# Substitutions in an antibody Fv against ribosomal protein bL21

The target is large ribosomal subunit protein bL21 from Neorickettsia.

Target sequence: MLAVVEQGSKQYLVRKGQVISVEKISAEPGKEVEISCVKCVLDEEARPHFGVGTVKAKVLAQERGEKLVIFKKRRRKNSRRRNGHRQYVTILRVTDVTL

Starting Fv, numbered sequentially along each chain: VH: EVQLVESGGGLVQPGGSLRLSCAASGYTTKVYALNWVRQAPGKGLEWVGDILNVIGITNYNQNFKDRFTISRDKSKNTAYLQMNSLRAEDTAVYYCARTLYSFDRIITFDYWGQGTLVTVSS VL: DIQMTQSPSSLSASVGDRVTITCRASESILIVFSNNVNWFQQKPGKAPKLLIYSDSKLQSGVPSRFSGSGSGTDFTLTISSLQPEDFATYYCHQEFNGLSAFGQGTKVEIK

This is the structural model for those sequences.
Amino acid sequence: MLAVVEQGSKQYLVRKGQVISVEKISAEPGKEVEISCVKCVLDEEARPHFGVGTVKAKVLAQERGEKLVIFKKRRRKNSRRRNGHRQYVTILRVTDVTL
Amino acid sequence: EVQLVESGGGLVQPGGSLRLSCAASGYTTKVYALNWVRQAPGKGLEWVGDILNVIGITNYNQNFKDRFTISRDKSKNTAYLQMNSLRAEDTAVYYCARTLYSFDRIITFDYWGQGTLVTVSS
Amino acid sequence: DIQMTQSPSSLSASVGDRVTITCRASESILIVFSNNVNWFQQKPGKAPKLLIYSDSKLQSGVPSRFSGSGSGTDFTLTISSLQPEDFATYYCHQEFNGLSAFGQGTKVEIK
């Protein structure tokens, strides 16, 4: 089975064994979690099932994600300086996709 | 057998718009995405974005998200690339390429079309 | 923001040579756990052709002299005995979280 996950404004297909990154989940590496952002599950005949299905994943790491440019709202200093910060993400391996 | 045929390329002025089409034929029962990949003259490959055939979800290279829109007509197995606010640097051959999704594998860009040339010139 | 860096940018080789092309993903930890690197061949005036998918899997119809390997951020395409039809440009590619990126390409030329 395949699942469509939605994170922020992005949607993509995942399968068992696939590695993905998500917004930080408070869980230690090695712990299994259920992904809450499942839009649909595609069955073995490629038929979409919306609002049902379960995706489980193992936490691989807690990391910093892509670099972000953050604009601080102090006019005099923010107009001359920019700080780059990375958001925290959780790296997961999909362990099960069930309908 | 799978065939991908791009169309809609041509000459357009800067600031103009153009819509490309990618018609897929051969079979339609599998889960696949149609991808747009471009190549400027003498340059490398650049992924533009994709659309999933089953449910029409899209993903974009962030460099194009504000000017380019991908859509599809499921009944014709055709994907479209709507390009707006075109610039000279958008001059390229635009390819359509398929990604096949199955339960045990993903085969990325397993079939390609021949490409359609877009020239943005003042 | 996945970036793929190929090395070398070009090389000259003779028929029968062993050719190795490397591709390095950016140092993001997101990429280290992913095994989704693909390799493409492109000849002048033609569309690219898939050679290797999922790091090391040979596409149907591709000769066995092509092989892919690697892990973490470092990936390699090897041509074990270069043939006349193998003079082309080669691209690595990675997909992660629904986004794709190509390397800059490696041109393999006749010596």
């Amino acid at each position: 089975m395949l699942a469509v996950v939605e994170q922020g404004s992005k949607q993509y297909l995942v399968r068992k064994g696939q590695v993905i990154s998500v917004e930080k989940i408070s869980a230690e590496p090695g712990k299994e979690v259920e992904i809450s952002c499942v839009k649909c599950v595609l069955d073995e005949e490629a038929r979409p099932h919306f609002g049902v299905g379960t995706v489980k994943a193992k936490v691989l790491a807690q990391e910093r994600g892509e670099k972000l440019v953050i604009f601080k709202k102090r006019r005099r200093k923010n107009s001359r300086r920019r700080n780059g910060h990375r958001q925290y993400v959780t790296i997961l391996r999909v362990t099960d996709v069930t309908l | 057998e799978v065939q991908l045929v791009e169309s809609g390329g041509g000459l357009v002025q800067p600031g103009g718009s153009l819509r490309l089409s990618c018609a897929a034929s051969g079979y339609t029962t599998k889960v696949y995405a149609l991808n747009w990949v471009r190549q400027a003259p003498g340059k490398g490959l650049e992924w533009v974005g994709d659309i999933l055939n089953v449910i029409g979800i899209t993903n974009y290279n962030q460099n194009f998200k504000d000017r380019f829109t991908i859509s599809r007509d499921k009944s014709k197995n055709t994907a479209y690339l709507q390009m707006n606010s075109l610039r000279a640097e958008d001059t390229a051959v635009y390819y359509c390429a398929r990604t096949l999704y199955s339960f045990d594998r993903i085969i990325t860009f397993d079939y390609w079309g021949q490409g359609t040339l877009v020239t943005v010139s003042s | 923001d996945i970036q793929m860096t190929q090395s070398p940018s070009s090389l000259s080789a003779s028929v029968g040579d062993r050719v190795t092309i490397t591709c390095r993903a950016s140092e993001s930890i997101l990429i280290v756990f992913s095994n989704n690197v693909n390799w493409f061949q492109q000849k002048p005036g033609k569309a690219p052709k898939l050679l290797i998918y999922s790091d090391s899997k040979l596409q149907s119809g591709v000769p066995s002299r092509f092989s892919g390997s690697g892990s973490g951020t470092d990936f390699t395409l090897t041509i074990s005995s270069l043939q006349p039809e193998d003079f082309a440009t080669y691209y690595c590619h990675q997909e992660f979280n629904g986004l794709s990126a190509f390397g800059q390409g490696t041109k393999v030329e006749i010596k």

All structures and binding outcomes here are computer predictions, not measurements.

## Heavy-chain arginine 105 to aspartate, light-chain phenylalanine 33 to methionine

Heavy-chain Arg105, in CDR-H3, only grazes target Arg15. Light-chain Phe33, in CDR-L1, rests on target Val19, Leu60, Ala61 and Ile91. The mutant is predicted to bind about as well as the starting design, which stays. Asp105 remains peripheral, and Met33 keeps Leu60 and Ile91, suggesting that this hydrophobic patch tolerates a flexible side chain.

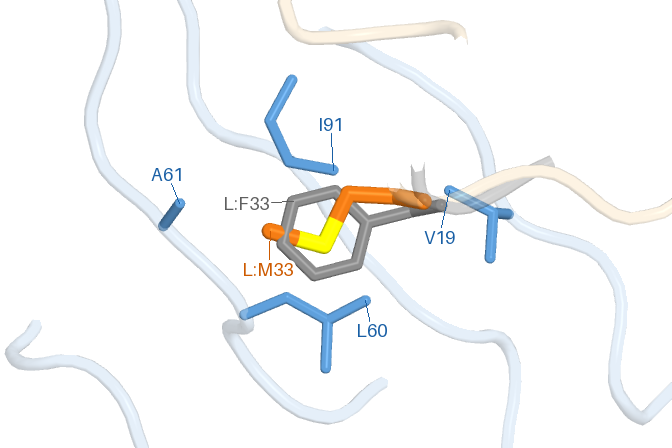
Light-chain phenylalanine 33 to methionine near target Val19, Leu60, Ala61 and Ile91, with the old side chain gray, the new one orange and the target blue. Only one of the repeated predictions is pictured each time, with dashes for its possible hydrogen bonds; only those that persist from model to model count as bonds in the text.

## Heavy-chain leucine 52 to methionine, light-chain glycine 98 to isoleucine

Heavy-chain Leu52, in CDR-H2, lies against target Leu13, while light-chain Gly98, in CDR-L3, brushes target Tyr12. This pair comes out behind in the prediction and is dropped. The mutant has no reliable placement on the target, so contacts cannot show which substitution is responsible.

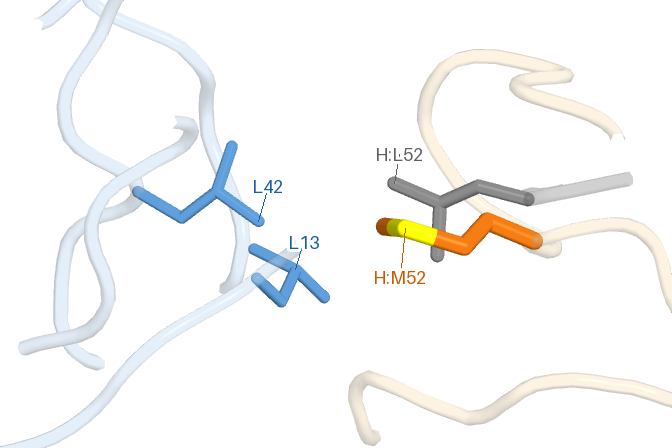
Heavy-chain leucine 52 to methionine, with target Leu13 and Leu42.

## Heavy-chain valine 54 to phenylalanine, light-chain isoleucine 29 to asparagine

Heavy-chain Val54 meets target Pro48, and light-chain Ile29 leans on target Glu63. Replacing both is predicted to destabilize the complex severely, and the starting design stands. The binding geometry becomes uncertain. A ring may crowd Pro48, or asparagine may lose useful nonpolar packing.

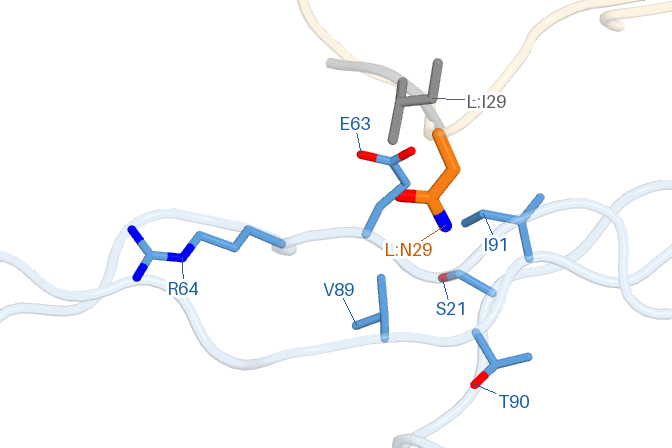
Light-chain isoleucine 29 to asparagine, superimposed on the earlier design's pose, near target Ser21, Glu63 and Ile91.

## Heavy-chain valine 31 to isoleucine, heavy-chain tyrosine 101 to arginine

Heavy-chain Val31, in CDR-H1, contacts target Leu42 and Ala46, and heavy-chain Tyr101 covers target Leu13. Predicted binding hardly moves, so neither substitution is kept. Ile31 additionally reaches target Leu2, and heavy-chain Ile57 picks up target Tyr12. Arg101 still meets Leu13, perhaps using its aliphatic stem in place of the ring.

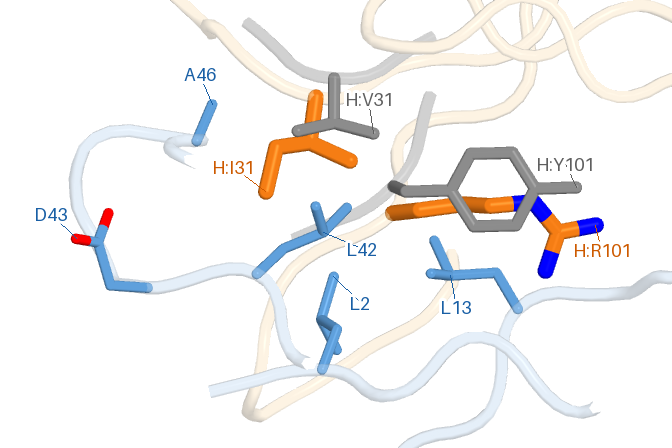
Heavy-chain valine 31 to isoleucine and tyrosine 101 to arginine, with target Leu2, Leu13, Leu42 and Ala46.

## Light-chain serine 34 to tyrosine, light-chain glycine 98 to asparagine

Light-chain Ser34 has no lasting contact with the target, and Gly98 only skims target Tyr12. The mutant comes out ahead in the prediction and becomes the best design so far.

Tyr34 settles on target Val19, while Asn98 packs against target Leu13 and hydrogen-bonds to its backbone. Heavy-chain Ile55 gains target Cys40 and Phe50, although heavy-chain Asn59 and light-chain Asn97 give up hydrogen bonds to the target Gln11 backbone and to Ser21, respectively. Covering a nonpolar side chain and pairing an amide with a strand's backbone could both help.

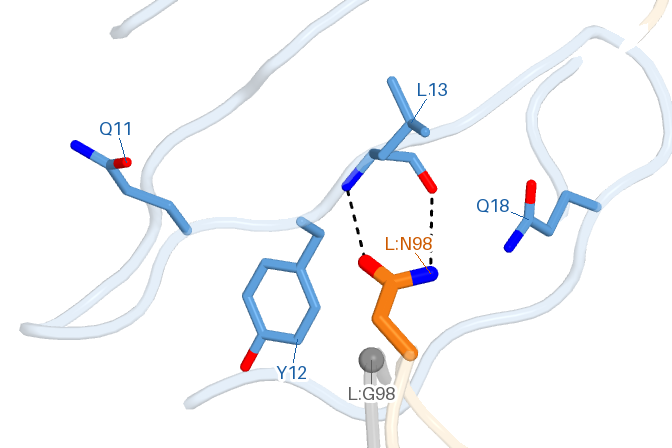
Light-chain glycine 98 to asparagine, with target Gln11, Tyr12, Leu13 and Gln18.

## Heavy-chain threonine 29 to asparagine, light-chain asparagine 97 to leucine

Heavy-chain Thr29 sits at the fringe of target Glu45 and Ala46. Light-chain Asn97 contacts target Tyr12 and Ser21 and hydrogen-bonds to the Ser21 backbone. Together the substitutions are predicted to diminish binding sharply, and both are discarded. No dependable pose emerges. Leucine's side chain cannot hydrogen-bond, which makes position 97 the likelier cause, though it is not tested alone.

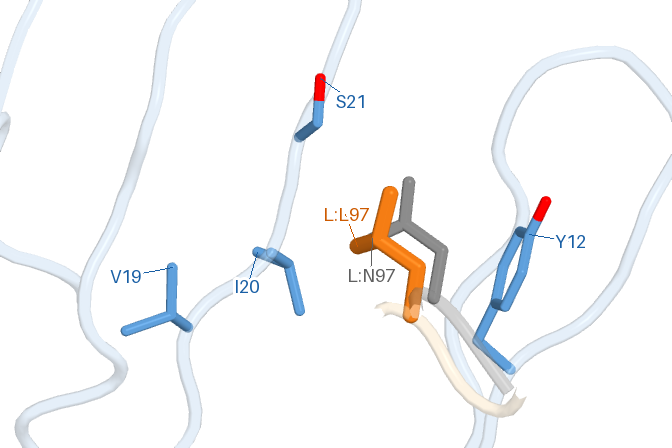
Light-chain asparagine 97 to leucine, with target Tyr12, Val19, Ile20 and Ser21.

## Light-chain phenylalanine 33 to tyrosine

Light-chain Phe33 still lies across target Val19, Leu60, Ala61 and Ile91. Adding a hydroxyl leaves the prediction about level, and phenylalanine stays. Tyr33 keeps the patch apart from Val19, while light-chain Asn97 slips off target Tyr12 and heavy-chain Phe103 off target Met1. The hydroxyl seems to be accommodated without benefit.

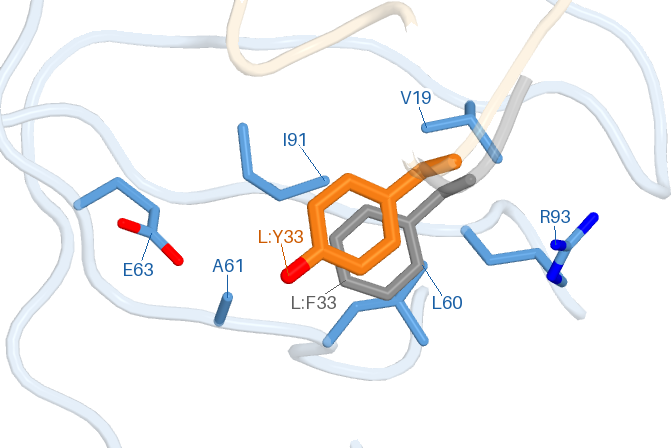
Light-chain phenylalanine 33 to tyrosine, with target Val19, Leu60, Ala61 and Ile91.

## Heavy-chain arginine 105 to glutamate, light-chain leucine 30 to valine

Heavy-chain Arg105 is at the edge of target Arg15, and light-chain Leu30 touches target Ser21 and Ile91. The pair is predicted to boost binding, and both are carried forward.

Glu105 stays marginal, Val30 keeps only Ile91, and light-chain Phe33 and heavy-chain Phe103 lose target Ala61 and Met1, respectively. These contacts do not explain the gain. Removing a positive charge near Arg15 could help, but the earlier mutant containing Asp105 shows no net benefit.

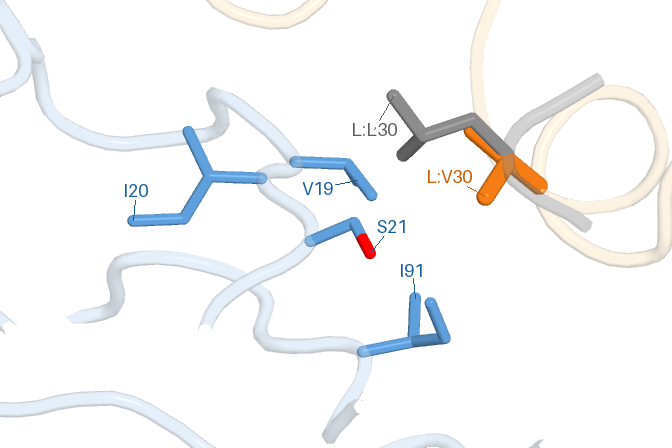
Light-chain leucine 30 to valine, with target Val19, Ile20, Ser21 and Ile91.

## Light-chain phenylalanine 33 to tyrosine, with valine 30 in place

Light-chain Phe33 now touches target Val19 and Leu60, and its backbone hydrogen-bonds to target Arg93. Tyrosine makes no clear difference to predicted binding and is not adopted. It keeps these interactions and adds target Ala61 and Ile91, so broader contact need not mean a better design.

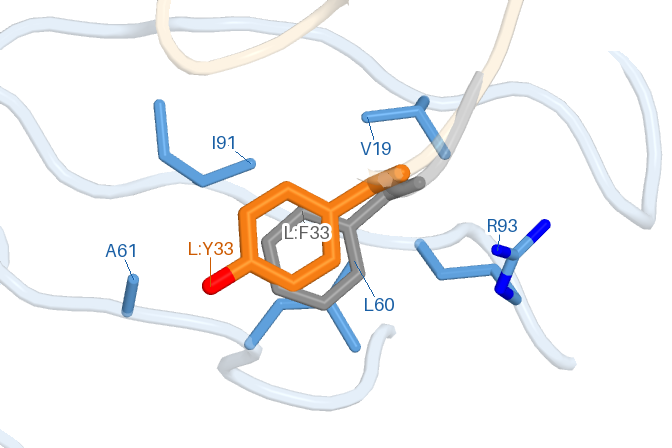
Light-chain phenylalanine 33 to tyrosine, with target Val19, Leu60, Ala61, Ile91 and Arg93.

## Light-chain phenylalanine 33 to tyrosine, light-chain asparagine 98 to phenylalanine

Light-chain Phe33 engages target Val19, Leu60 and Arg93, while Asn98 holds the backbone of target Leu13. The mutant falls far behind in the prediction and is set aside.

Tyr33 behaves as it does alone. Phe98 lies on target Tyr12 and Leu13 without the hydrogen bond, and light-chain Phe96 loses target Ile20. Since Tyr33 alone is neutral, the loss points to position 98, where a bulky ring apparently cannot stand in for the amide.

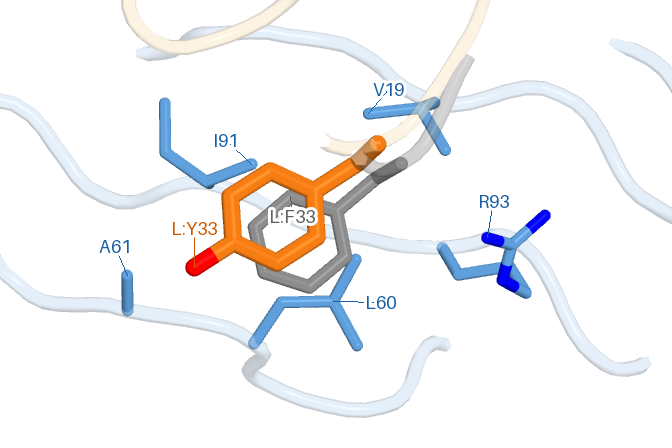
Light-chain phenylalanine 33 to tyrosine, with target Val19, Leu60, Ile91 and Arg93.

## Light-chain phenylalanine 33 to aspartate, light-chain asparagine 98 to phenylalanine

Light-chain Phe33 covers target Val19 and Leu60, and Asn98 bonds to the target Leu13 backbone. This combination is predicted to destabilize the complex greatly and is not retained.

Asp33 keeps only its backbone bond to target Arg93. Phe98 touches target Tyr12, Leu13 and Ile20 but again lacks the hydrogen bond. Heavy-chain Ile55 also loses target Cys40 and Phe50, and light-chain Ile29 loses target Glu63. A carboxylate probably suits the hydrophobic patch poorly, but Phe98 could account for the drop by itself.

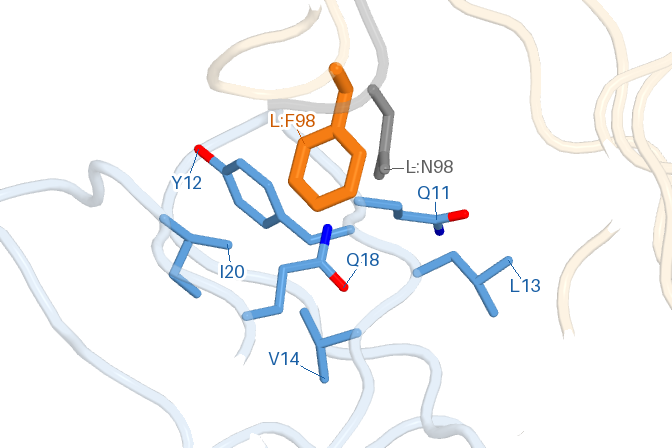
Light-chain asparagine 98 to phenylalanine, with target Tyr12, Leu13 and Ile20.

## Light-chain tyrosine 34 to tryptophan

Light-chain Tyr34 rests on target Val19. The prediction is essentially unchanged with tryptophan, so tyrosine remains. Trp34 keeps Val19 and extends to target Gln18, suggesting room for a larger ring but little reward for it.

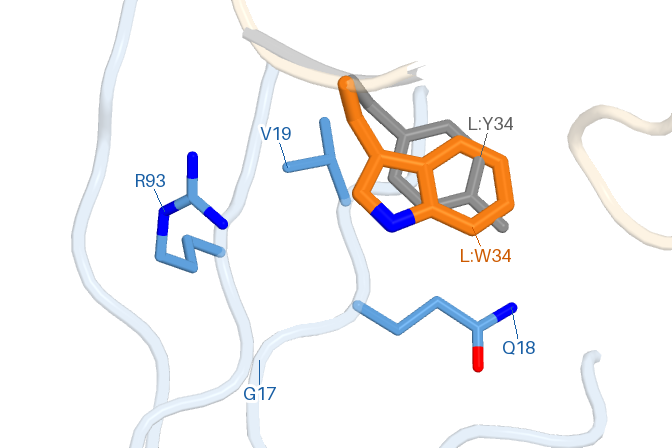
Light-chain tyrosine 34 to tryptophan, with target Gln18 and Val19.

## Heavy-chain isoleucine 55 to phenylalanine, light-chain phenylalanine 33 to methionine

Heavy-chain Ile55 nestles against target Val4, Cys40 and Phe50, and light-chain Phe33 contacts target Val19, Leu60 and Arg93. Changing both is predicted to diminish binding greatly, and the best design so far stands.

Phe55 keeps the same partners, and Met33 loses Val19. Heavy-chain Val54 leaves target Pro48, while light-chain Phe96 and Asn97 leave target Ile20 and Tyr12. Met33 appears in an earlier neutral mutant, so the likelier problem is the ring at 55 displacing its neighbors.

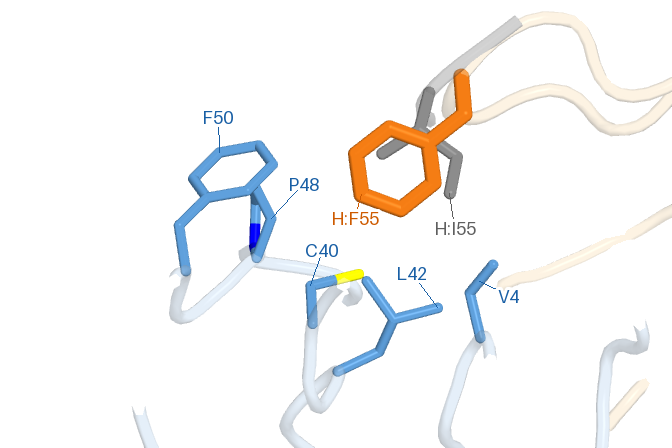
Heavy-chain isoleucine 55 to phenylalanine, with target Val4, Cys40, Pro48 and Phe50.

## Heavy-chain valine 31 to isoleucine, light-chain asparagine 35 to serine

Heavy-chain Val31 now touches target Leu2, Leu42 and Ala46, whereas light-chain Asn35 makes no consistent target contact. These substitutions are predicted to stabilize the complex, giving a new best design so far.

Ile31 has the same partners, Ser35 stays off the target, and heavy-chain Tyr101 gains Leu2. Isoleucine may fill the nonpolar site more fully, although it brings no net gain when paired with Arg101. Ser35 could instead act indirectly through CDR-L1.

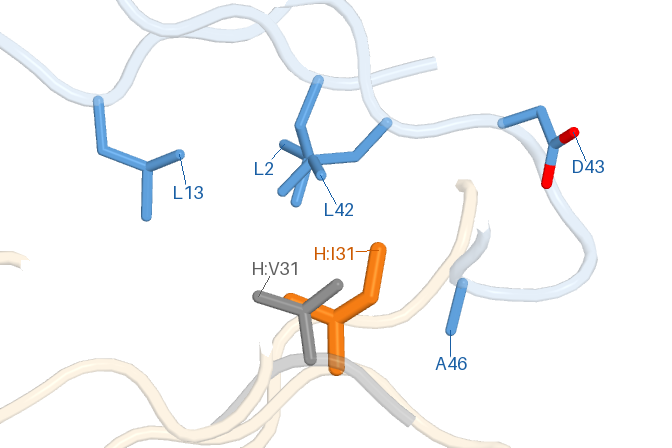
Heavy-chain valine 31 to isoleucine, with target Leu2, Leu42 and Ala46.

## Heavy-chain isoleucine 55 to phenylalanine, heavy-chain tyrosine 101 to valine

Heavy-chain Ile55 sits on target Val4, Cys40 and Phe50, and Tyr101 spans target Leu2 and Leu13. The mutant comes out far behind in the prediction, and neither change is kept.

Both positions retain their partners, Phe55 adds target Leu42, and heavy-chain Phe103 gains target Met1. However, heavy-chain Val54 again loses target Pro48, and light-chain Asn98 no longer packs on Leu13. The repeated displacement suggests that Phe55 is too bulky, though Val101 may contribute.

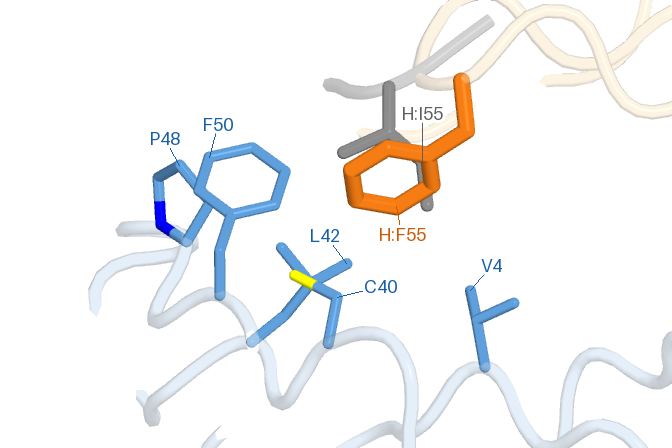
Heavy-chain isoleucine 55 to phenylalanine, with target Val4, Cys40, Leu42, Pro48 and Phe50.

## Heavy-chain isoleucine 57 to phenylalanine

Heavy-chain Ile57, in CDR-H2, touches only target Val4. This substitution is predicted to boost binding and joins the best design so far.

Phe57 spreads over target Val4, Gln11, Tyr12 and Leu13. Heavy-chain Ile55 gives up Val4, while heavy-chain Val54 gains target Leu42 and light-chain Phe33 regains target Ala61. The gain belongs to this lone substitution, probably because a flat ring covers strand surface that isoleucine leaves open.

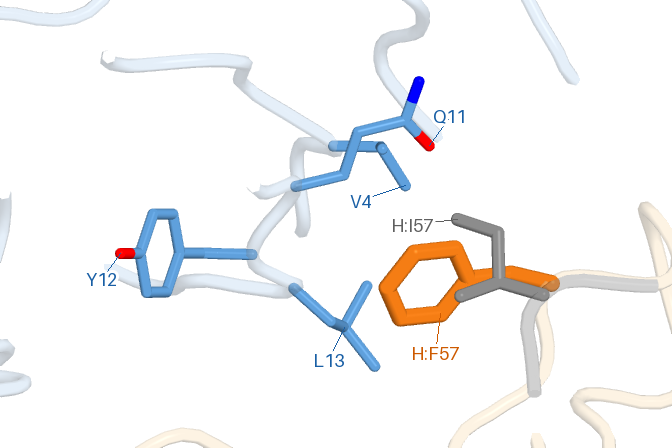
Heavy-chain isoleucine 57 to phenylalanine, with target Val4, Gln11, Tyr12 and Leu13.

## Heavy-chain phenylalanine 57 to leucine, heavy-chain aspartate 104 to tyrosine

Heavy-chain Phe57 covers target Val4 and the stretch from Gln11 to Leu13, while Asp104 just brushes target Arg15. The pair is predicted to diminish binding and is dropped.

Leu57 retains only Val4 and Gln11, and Tyr104 stays peripheral. Heavy-chain Ile55 regains Val4 and Phe103 reaches target Met1 and Asp43, but heavy-chain Tyr101 loses target Leu2 and light-chain Phe33 loses target Ala61. The result fits a preference for a ring at 57, although removing a negative charge near Arg15 may also matter.

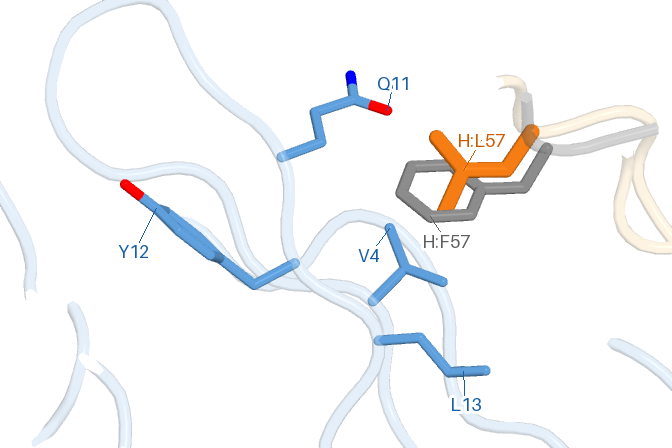
Heavy-chain phenylalanine 57 to leucine, with target Val4, Gln11, Tyr12 and Leu13.

## The resulting design

The overall best carries heavy-chain Ile31, Phe57 and Glu105 with light-chain Val30, Tyr34, Ser35 and Asn98. It comes out far ahead of the starting design in the prediction, with a confidently modelled interface.

Final sequence: VH: EVQLVESGGGLVQPGGSLRLSCAASGYTTKIYALNWVRQAPGKGLEWVGDILNVIGFTNYNQNFKDRFTISRDKSKNTAYLQMNSLRAEDTAVYYCARTLYSFDEIITFDYWGQGTLVTVSS VL: DIQMTQSPSSLSASVGDRVTITCRASESIVIVFYSNVNWFQQKPGKAPKLLIYSDSKLQSGVPSRFSGSGSGTDFTLTISSLQPEDFATYYCHQEFNNLSAFGQGTKVEIK

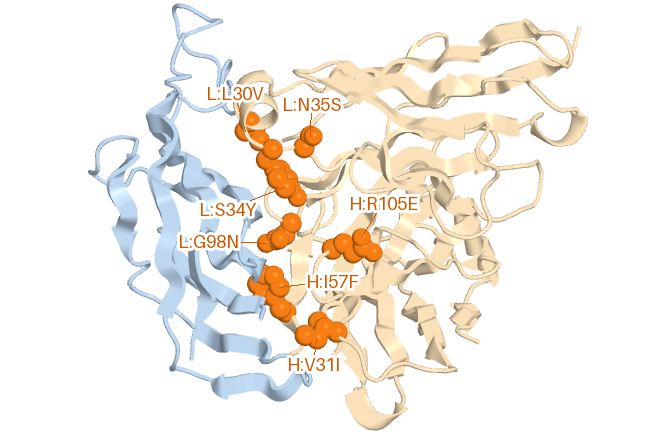
The whole final complex, with the target pale blue, the binder pale orange and side chains that differ from the start as orange spheres.

## What the predictions favor against bL21

The predictions favor hydrophobic coverage of the target's strands, shaped to each site. On the heavy chain, the clearest preference is phenylalanine at 57, over target Val4 and Gln11 to Leu13. Aliphatic Ile31, Leu52, Val54 and Ile55, together with Tyr101, cover target Leu2, Leu13, Cys40, Leu42, Ala46, Pro48 and Phe50.

On the light chain, Phe33, Tyr34 and Phe96 gather around target Val19, and Ile29 rests on target Glu63. Position 33 tolerates tyrosine and position 34 tryptophan, without predicted gain. Asparagines at 97 and 98 appear to suit the target backbone at Ser21 and Leu13.

The changes to avoid are hydrophobic replacements for those asparagines, especially phenylalanine at 98, and rings at heavy-chain 54 or 55, though all are seen only in paired substitutions. Extra contacts do not appear to compensate for a lost backbone hydrogen bond or a displaced neighbor.